# Reshaping a minibinder against bacterial arsenate reductase

Target, bacterial arsenate reductase: MKKNVLFLCTGNSCRSQMAEGWGKYLKGDVFNFYSAGTKKHGLNPNAVKVMQEVGIDISGHESNTTDELNDVKMDFVFTVCSDAHENCPYFPGGKIIHVGFDDPPRLTQGLSEEEQILPVYRRVRDEIKEMITNIEKLMDEKK

Starting minibinder, 64 residues: MKFRFRVEFFELDKNKKLLEKIDVDDFEIDEVKDEEEAYQYLMKKAKELMKEKGVKVATVEIYD

Structure prediction before any mutation:
Amino acid sequence: MKKNVLFLCTGNSCRSQMAEGWGKYLKGDVFNFYSAGTKKHGLNPNAVKVMQEVGIDISGHESNTTDELNDVKMDFVFTVCSDAHENCPYFPGGKIIHVGFDDPPRLTQGLSEEEQILPVYRRVRDEIKEMITNIEKLMDEKK
Amino acid sequence: MKFRFRVEFFELDKNKKLLEKIDVDDFEIDEVKDEEEAYQYLMKKAKELMKEKGVKVATVEIYD
């Protein structure tokens, strides 16, 4: 039986969506991946764009709230927000693993040129890929 | 209500792809109404400690 893995962020529009995309692409035969936040903000178009650059189409993903996933027993919960003032949603049950990533929308706030904006999204996209590549190690607590 | 958490902090060595536990802190959170309130207090402290320790990975487990 495949284990259920949830990625949590505040808005479920960027970091958690890119994590779900990488998870399904790299490890979808081993795990069931979900993502959620406290609010529905819709998919971030820059996140969609930079994931498409690596051949991953997340444009069909849903922006979920934690309430919408209450019926799913999560075996692992990853919280991916890094800002000390950013309150990650609480989701009870499962092992909670915190892996902090920069918030691309916040870091690019006020920028208008793609050549300034997309590199931030690409950096976080690739850091998330590294997390997913090592995800089993993050799940192994060395009993 | 009282809740106890263990937070383990890890360094991710990208070249070796190895998680190494570098620290463990235990927290006791008192006088909160439920686990969610305790978790919010804990995560605020844990994020500060992660920044101070220079790490990006931590695990959080509640224990009895």

The binder's third strand pairs with a target strand, through backbone hydrogen bonds from A58 to target H98 and from V60 to target I96. On one side, the binder's helix lies against the target loop carrying Y90. On the other, binder L19 and V57 reach L138 on a target helix. Every residue numbered above 64 belongs to the target, and all others named here belong to the binder.

All structures and binding outcomes below are computed predictions, and none comes from an experiment. Each variant is built from and compared with the baseline, the best design so far.

## The paired strands and their flanks

The first variant is L19I/Y39F. In the starting design, L19 rests against target L138, and Y39, on the binder's helix, against target Y90 and I96. Predicted binding is essentially unchanged, so the baseline stays. I19 contacts target K137 as well as L138, and F39 keeps the tyrosine's partners, suggesting that the hydroxyl is dispensable at this stage.

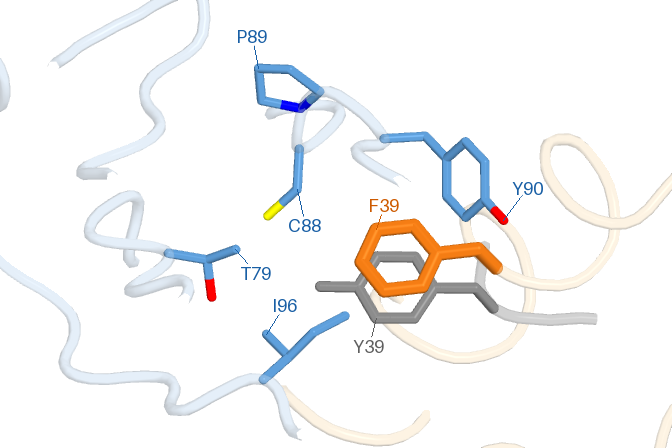
Y39F, with the old side chain in gray, the new one in orange and target residues, including Y90 and I96, in blue. In every panel, a dashed line is a polar contact in that particular model; the text follows the consensus of the predictions, so the two can differ.

M43N/T59W changes a helix residue that contacts target H98 and a strand residue that contacts target K95. The pair is predicted to weaken binding greatly and is dropped. No reliable bound arrangement emerges, so there are no new contacts to interpret. Either a polar asparagine in the interface or a bulky tryptophan on the pairing strand could be responsible.

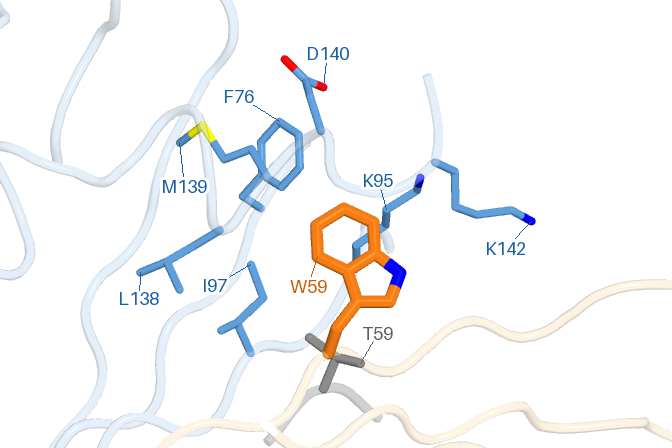
T59W, shown with target K95, I97 and L138.

In F10W/A58F, the old F10, on the first strand, has no steady target contact, while A58 offers only its backbone bond to target H98. This is a better predicted binder and becomes the baseline. F58 keeps the bond and lays its ring against H98, W10 grazes target K137, and binder E61 gains a salt bridge to target K95. Covering the histidine is a plausible benefit, though the mutations share the credit.

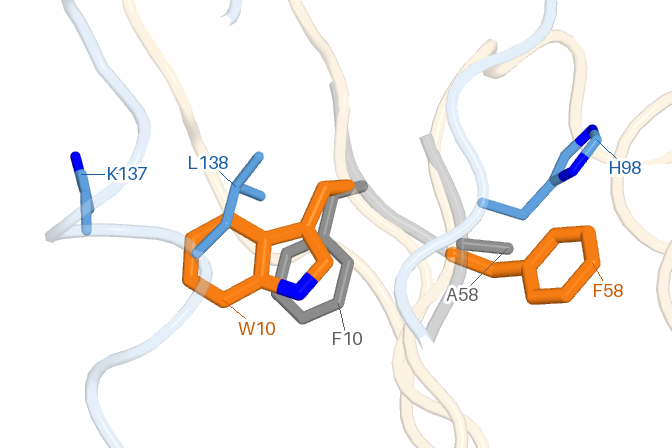
A58F and F10W with target H98, K137 and L138.

L18I/E61D alters L18, a loop residue that only brushes target K137, and E61, which pairs with target K95 but sits near the like-charged target E141. The mutations are predicted to strengthen binding, and both are carried forward. I18 nestles among target M131, N134, I135, K137 and L138, with a backbone hydrogen bond to N134. The shorter D61 keeps the salt bridge without the close approach to E141. Better loop packing and less repulsion may both contribute.

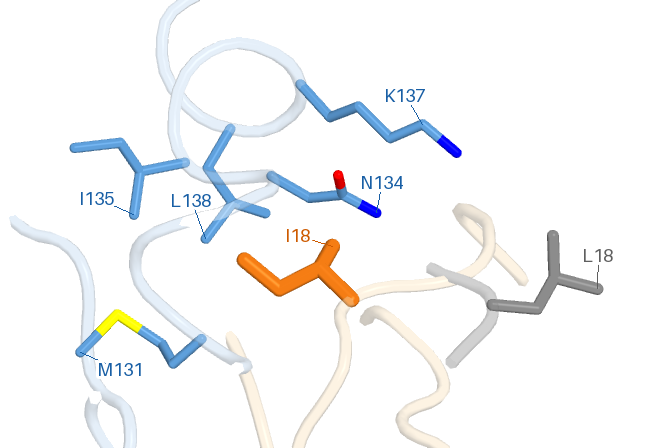
L18I among target M131, N134, I135, K137 and L138, with the old binder laid onto the new pose.

Y39M/V60F involves neighbors of target I96. Y39 also contacts target Y90 and hydrogen-bonds to the backbone of P89, while V60 makes a strand-pairing bond. The result is a poorer predicted binder, which is set aside. Both new side chains keep their packing partners, but the P89 bond disappears, as do D61's salt bridge and L19's backbone bond to target K137. A flexible methionine and a larger ring may fit less neatly around I96.

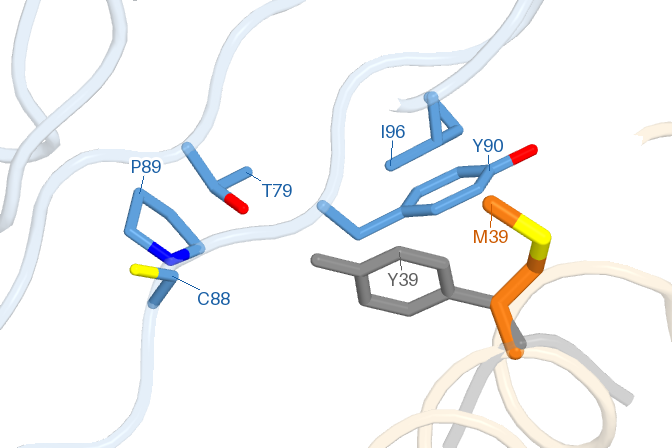
Y39M beside target P89, Y90 and I96.

## The binder's loop and the edges of the site

L19Q/D61W replaces L19, whose backbone bonds to target K137, and D61, the salt-bridge partner of target K95. Predicted binding weakens sharply, and the baseline is retained. Q19 only skims K137, and W61 lies against target K95 and E141 with no charge pairing. Binder I18 and V57 also lose contacts with the target helix, so the cost may reflect a wider disturbance of packing.

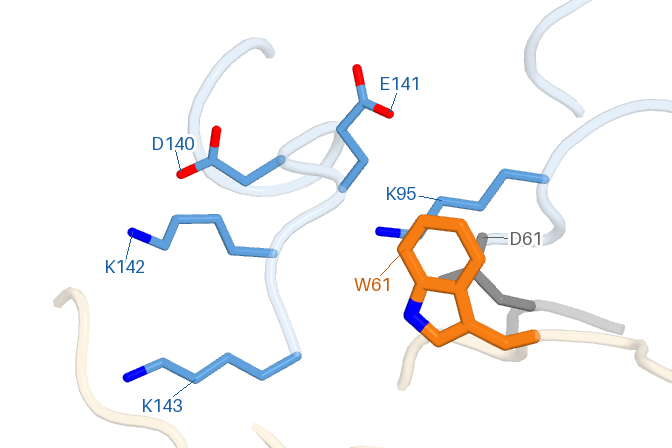
D61W near target K95 and E141.

K51D/Y63L changes a helix residue and a third-strand residue, neither in steady contact with the target. Predicted binding stays about level, and neither mutation is kept. The new side chains do not engage the target either, which probably explains why even a charge reversal matters little.

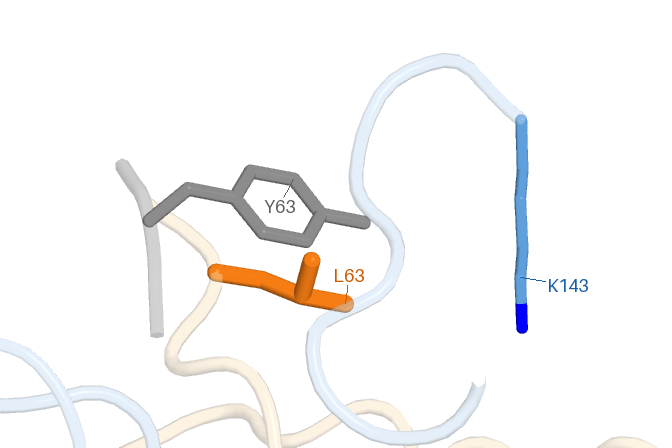
Y63L, shown with target K143.

L12M/N15R lies in the binder's loop, where L12 lightly touches target V99 and N15 is at the fringe of target E127 and E130. The variant is predicted to strengthen binding and takes over as the baseline. M12 now sits firmly against V99, perhaps thanks to its longer reach. R15 remains in marginal contact with the glutamates. Its positive charge could suit that acidic patch, although no salt bridge appears.

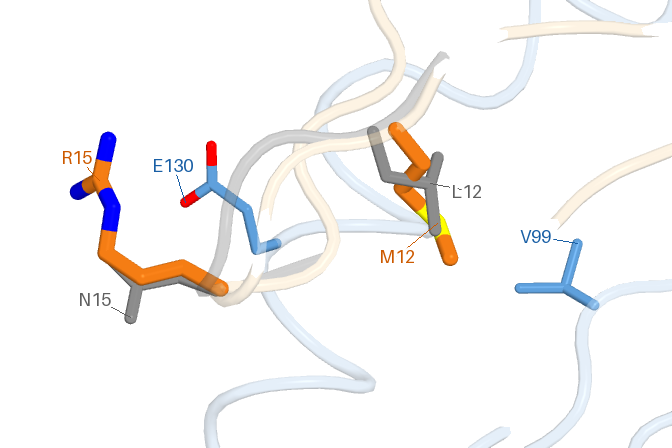
L12M and N15R with target V99 and E130.

## The binder's helix and the strand beside it

K21P/K47F/M50L combines a loop position lacking steady target contact with two helix positions. K47 hydrogen-bonds to the backbone of target E86, and M50 leans on target D83 and H98. This is a far poorer predicted binder and is discarded. F47 covers target D83, A84 and H98, but L50 hardly reaches H98, the binder shifts, and M12 and K16 lose contacts. Proline's restricted backbone or leucine's shorter reach might cause the shift, but the combination cannot tell us which mutation is responsible.

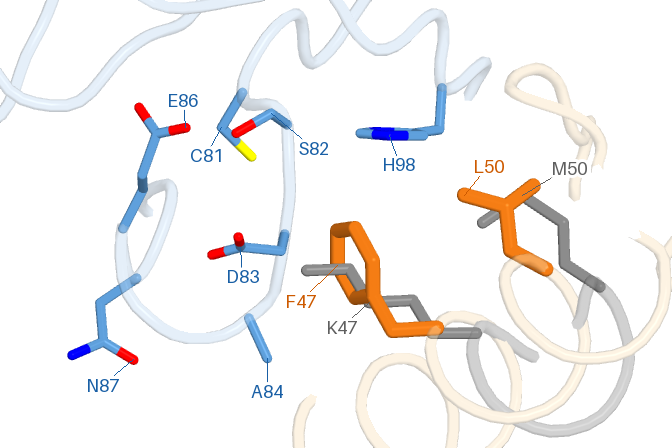
K47F and M50L near target D83, A84, E86 and H98.

F58A/V60A trims the strand side chains that lie against target H98 and I96. It is predicted to weaken binding severely, so F58 and V60 stay. Both alanines preserve the backbone hydrogen bonds but lose the side-chain packing. Strand pairing apparently needs the support of nonpolar contact here.

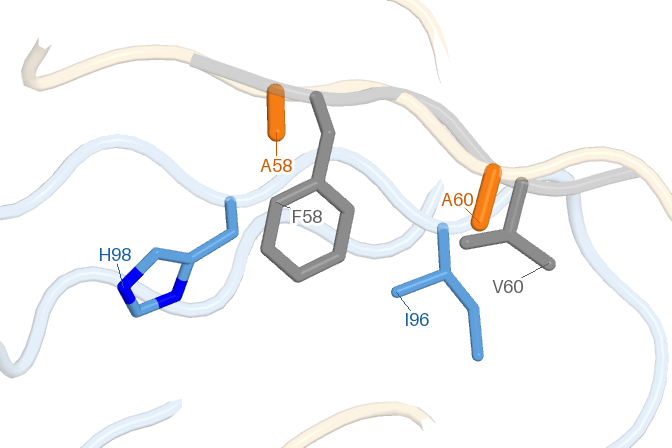
F58A and V60A opposite target H98 and I96.

In M43D/V57K/V60M, the old M43 lightly contacts target T79, I96 and H98, V57 meets target V99 and L138, and V60 meets I96. Predicted binding is much weaker, and the baseline holds. K57 and M60 keep the valines' partners, D43 grazes target N87 and C88, and M12 and K16 again lose contacts. Introducing charges into largely nonpolar surroundings is a likely cost, since charged groups give up water reluctantly.

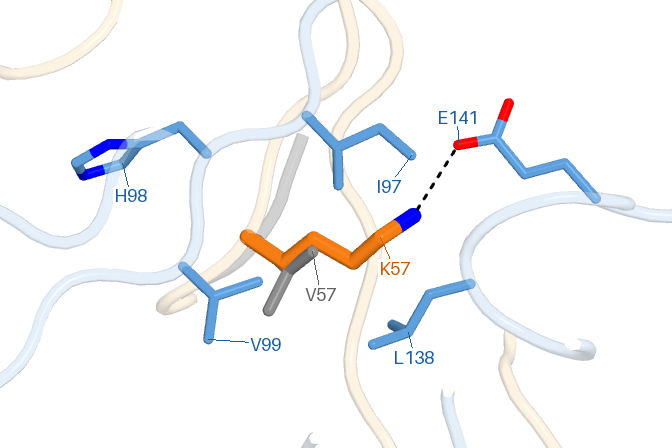
V57K, shown with target I97, V99 and L138.

E36W/Y39I changes helix residues that both contact target Y90, with Y39 also reaching I96. The variant is a poorer predicted binder and is not adopted. W36 spreads over target Y90 and P92, while I39 retains only I96. The binder shifts, and M12 and K16 lose contacts. Losing the ring at 39, or adding bulk at 36, may change how the helix sits.

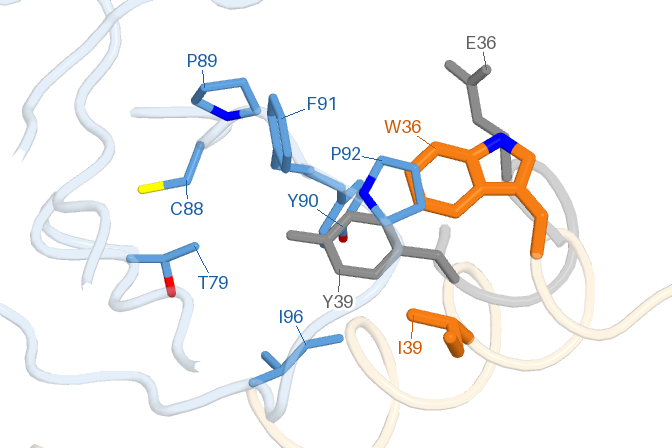
Y39I and E36W around target Y90, P92 and I96.

K16G/Q40H/K47F spans loop and helix. K16 contacts target F101 and E127 and hydrogen-bonds to the backbones of G100 and M131. Q40 brushes target Y90, and K47 bonds to the backbone of target E86. Together the mutations are predicted to strengthen binding, giving a new baseline. G16 keeps only the backbone bond to M131, H40 stays peripheral, and F47 covers target D83, A84 and H98. Binder Y39 and K56 gain hydrogen bonds to target P89 and G100, respectively.

The added ring and a more flexible loop may both help. K47F also appeared alongside K21P and M50L, a reminder that a poor combination need not rule out each of its members.

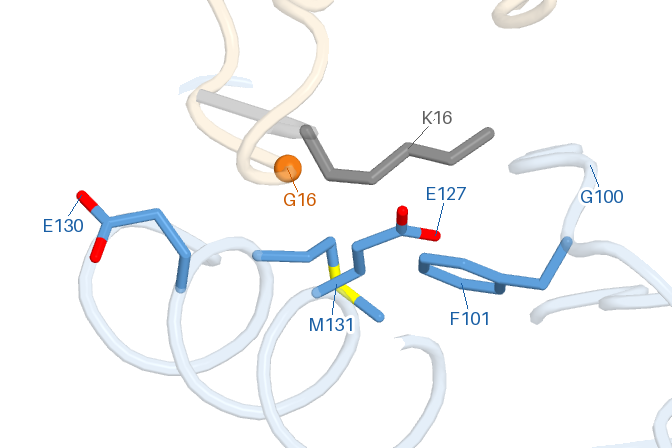
K16G near target G100, F101, E127 and M131.

## The charged rim and the packing it borders

K14D/I62R changes K14, in faint contact with target E127, and I62, a strand residue with no steady partner. There is little change in predicted binding, so the baseline remains. D14 is just as marginal and R62 finds no partner, so these charges are probably too exposed to matter much.

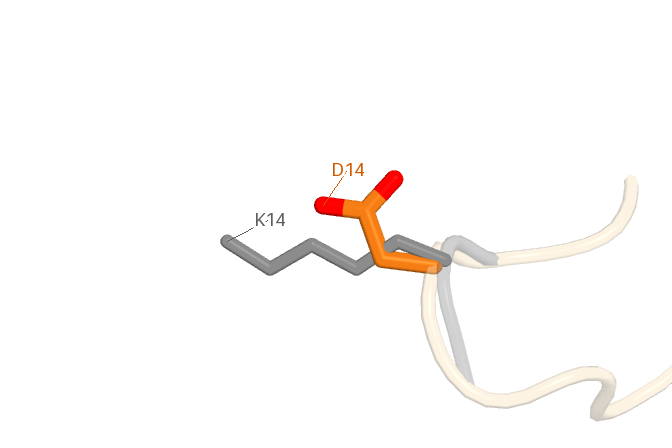
K14D, with no target residue close enough to be drawn.

In R6A/R15D/D61P, the old R6 grazes target K143, R15 borders target D126, E127 and E130, and D61 pairs with target K95. The set is predicted to weaken binding and is dropped. A6 and P61 have no steady contacts, while D15 puts a negative charge by the acidic patch. Repulsion there could contribute, as could proline distorting the pairing strand.

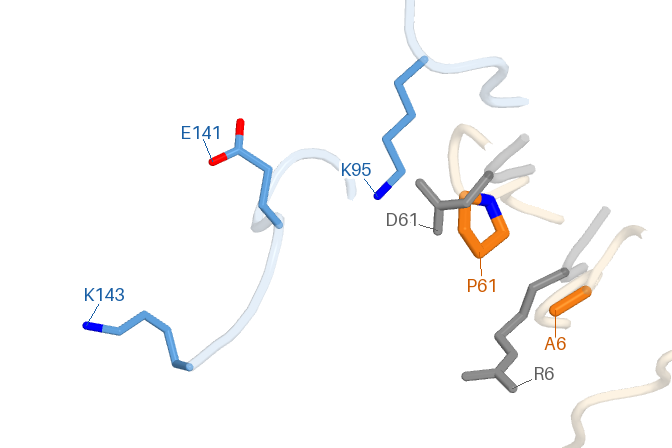
D61P and R6A with target K95, E141 and K143.

E8D/Y39L/V60Y alters E8, which has no steady target contact, Y39, which engages target P89, Y90 and I96, and V60, which pairs with I96. A poorer predicted binder results, leaving the baseline in place. Neither D8 nor L39 holds a target contact, and Y60 touches I96 but loses the backbone bond. This fits a preference for a ring at 39 and a compact residue at 60, though neither is tested alone.

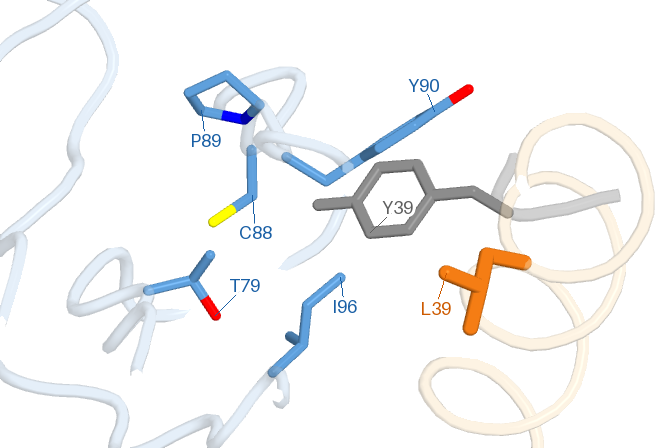
Y39L, shown with target P89, Y90 and I96.

K17N/L19F flanks binder I18. K17 rests on target E130, and L19's backbone bonds to target K137. Predicted binding falls steeply, and the variant is rejected. Both replacements make only glancing contacts, G16 and I18 lose their hold on target M131, and T59 leaves target L138. The original residues may help maintain the loop shape that fits the target helix.

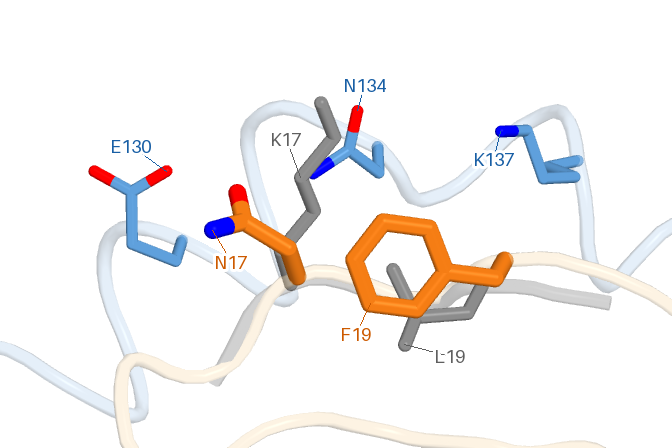
K17N and L19F along target E130, N134 and K137.

K56R/D61N changes K56, whose backbone bonds to target G100, and D61, which pairs with target K95. Predicted binding is about the same, and the baseline is kept. R56 adds hydrogen bonding to G100 and a salt bridge to target E127, while N61 loses the bridge to K95. The gain and loss may cancel, or neither bridge may be worth much.

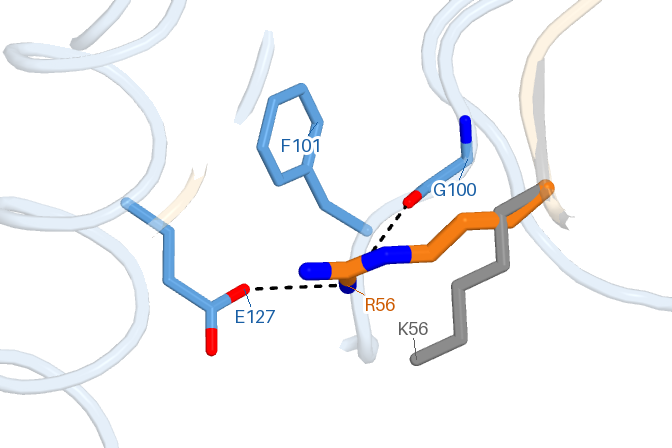
K56R near target G100, F101 and E127.

## The interface as a whole

The best design is the baseline established by K16G/Q40H/K47F. It carries F10W/L12M/N15R/K16G/L18I/Q40H/K47F/A58F/E61D and is a far better predicted binder than the start, with a confidently modelled interface.

Final sequence: MKFRFRVEFWEMDKRGKILEKIDVDDFEIDEVKDEEEAYHYLMKKAFELMKEKGVKVFTVDIYD

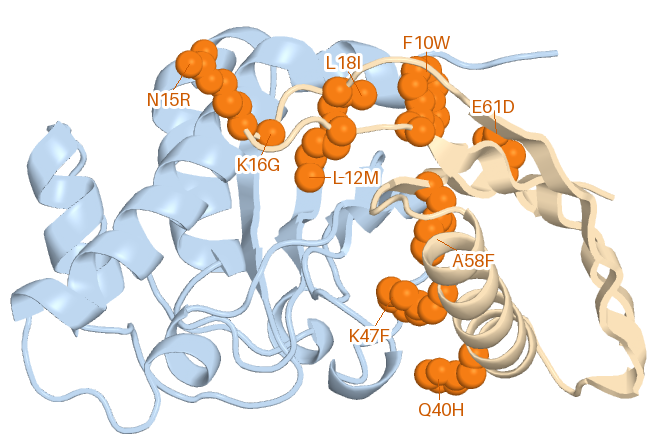
The final complex, with the target in pale blue, the binder in pale orange and side chains that differ from the start as orange spheres.

The predictions favor a binder strand that pairs with target I96 and H98 and adds nonpolar packing, with an aromatic ring at 58 and compact valines at 57 and 60. On the binder's helix, they favor a ring at 39 against target Y90 and I96, with F47 and M50 around target H98. Across the strand, they favor hydrophobic W10, M12 and I18 against the surface formed by target V99, M131 and L138, with the loop held by backbone bonds from G16 and L19. Aspartate at 61 suits target K95, though its salt bridge appears replaceable.

The predictions disfavor variants that strip the strand's side chains, crowd positions 59 or 60, put polar or charged residues at 43 or 57, introduce proline at 21 or 61, or loosen the loop around 17 to 19. They are largely indifferent to the changes tried at 14, 51, 62 and 63. Because every variant combines mutations, each preference at a single position remains an inference.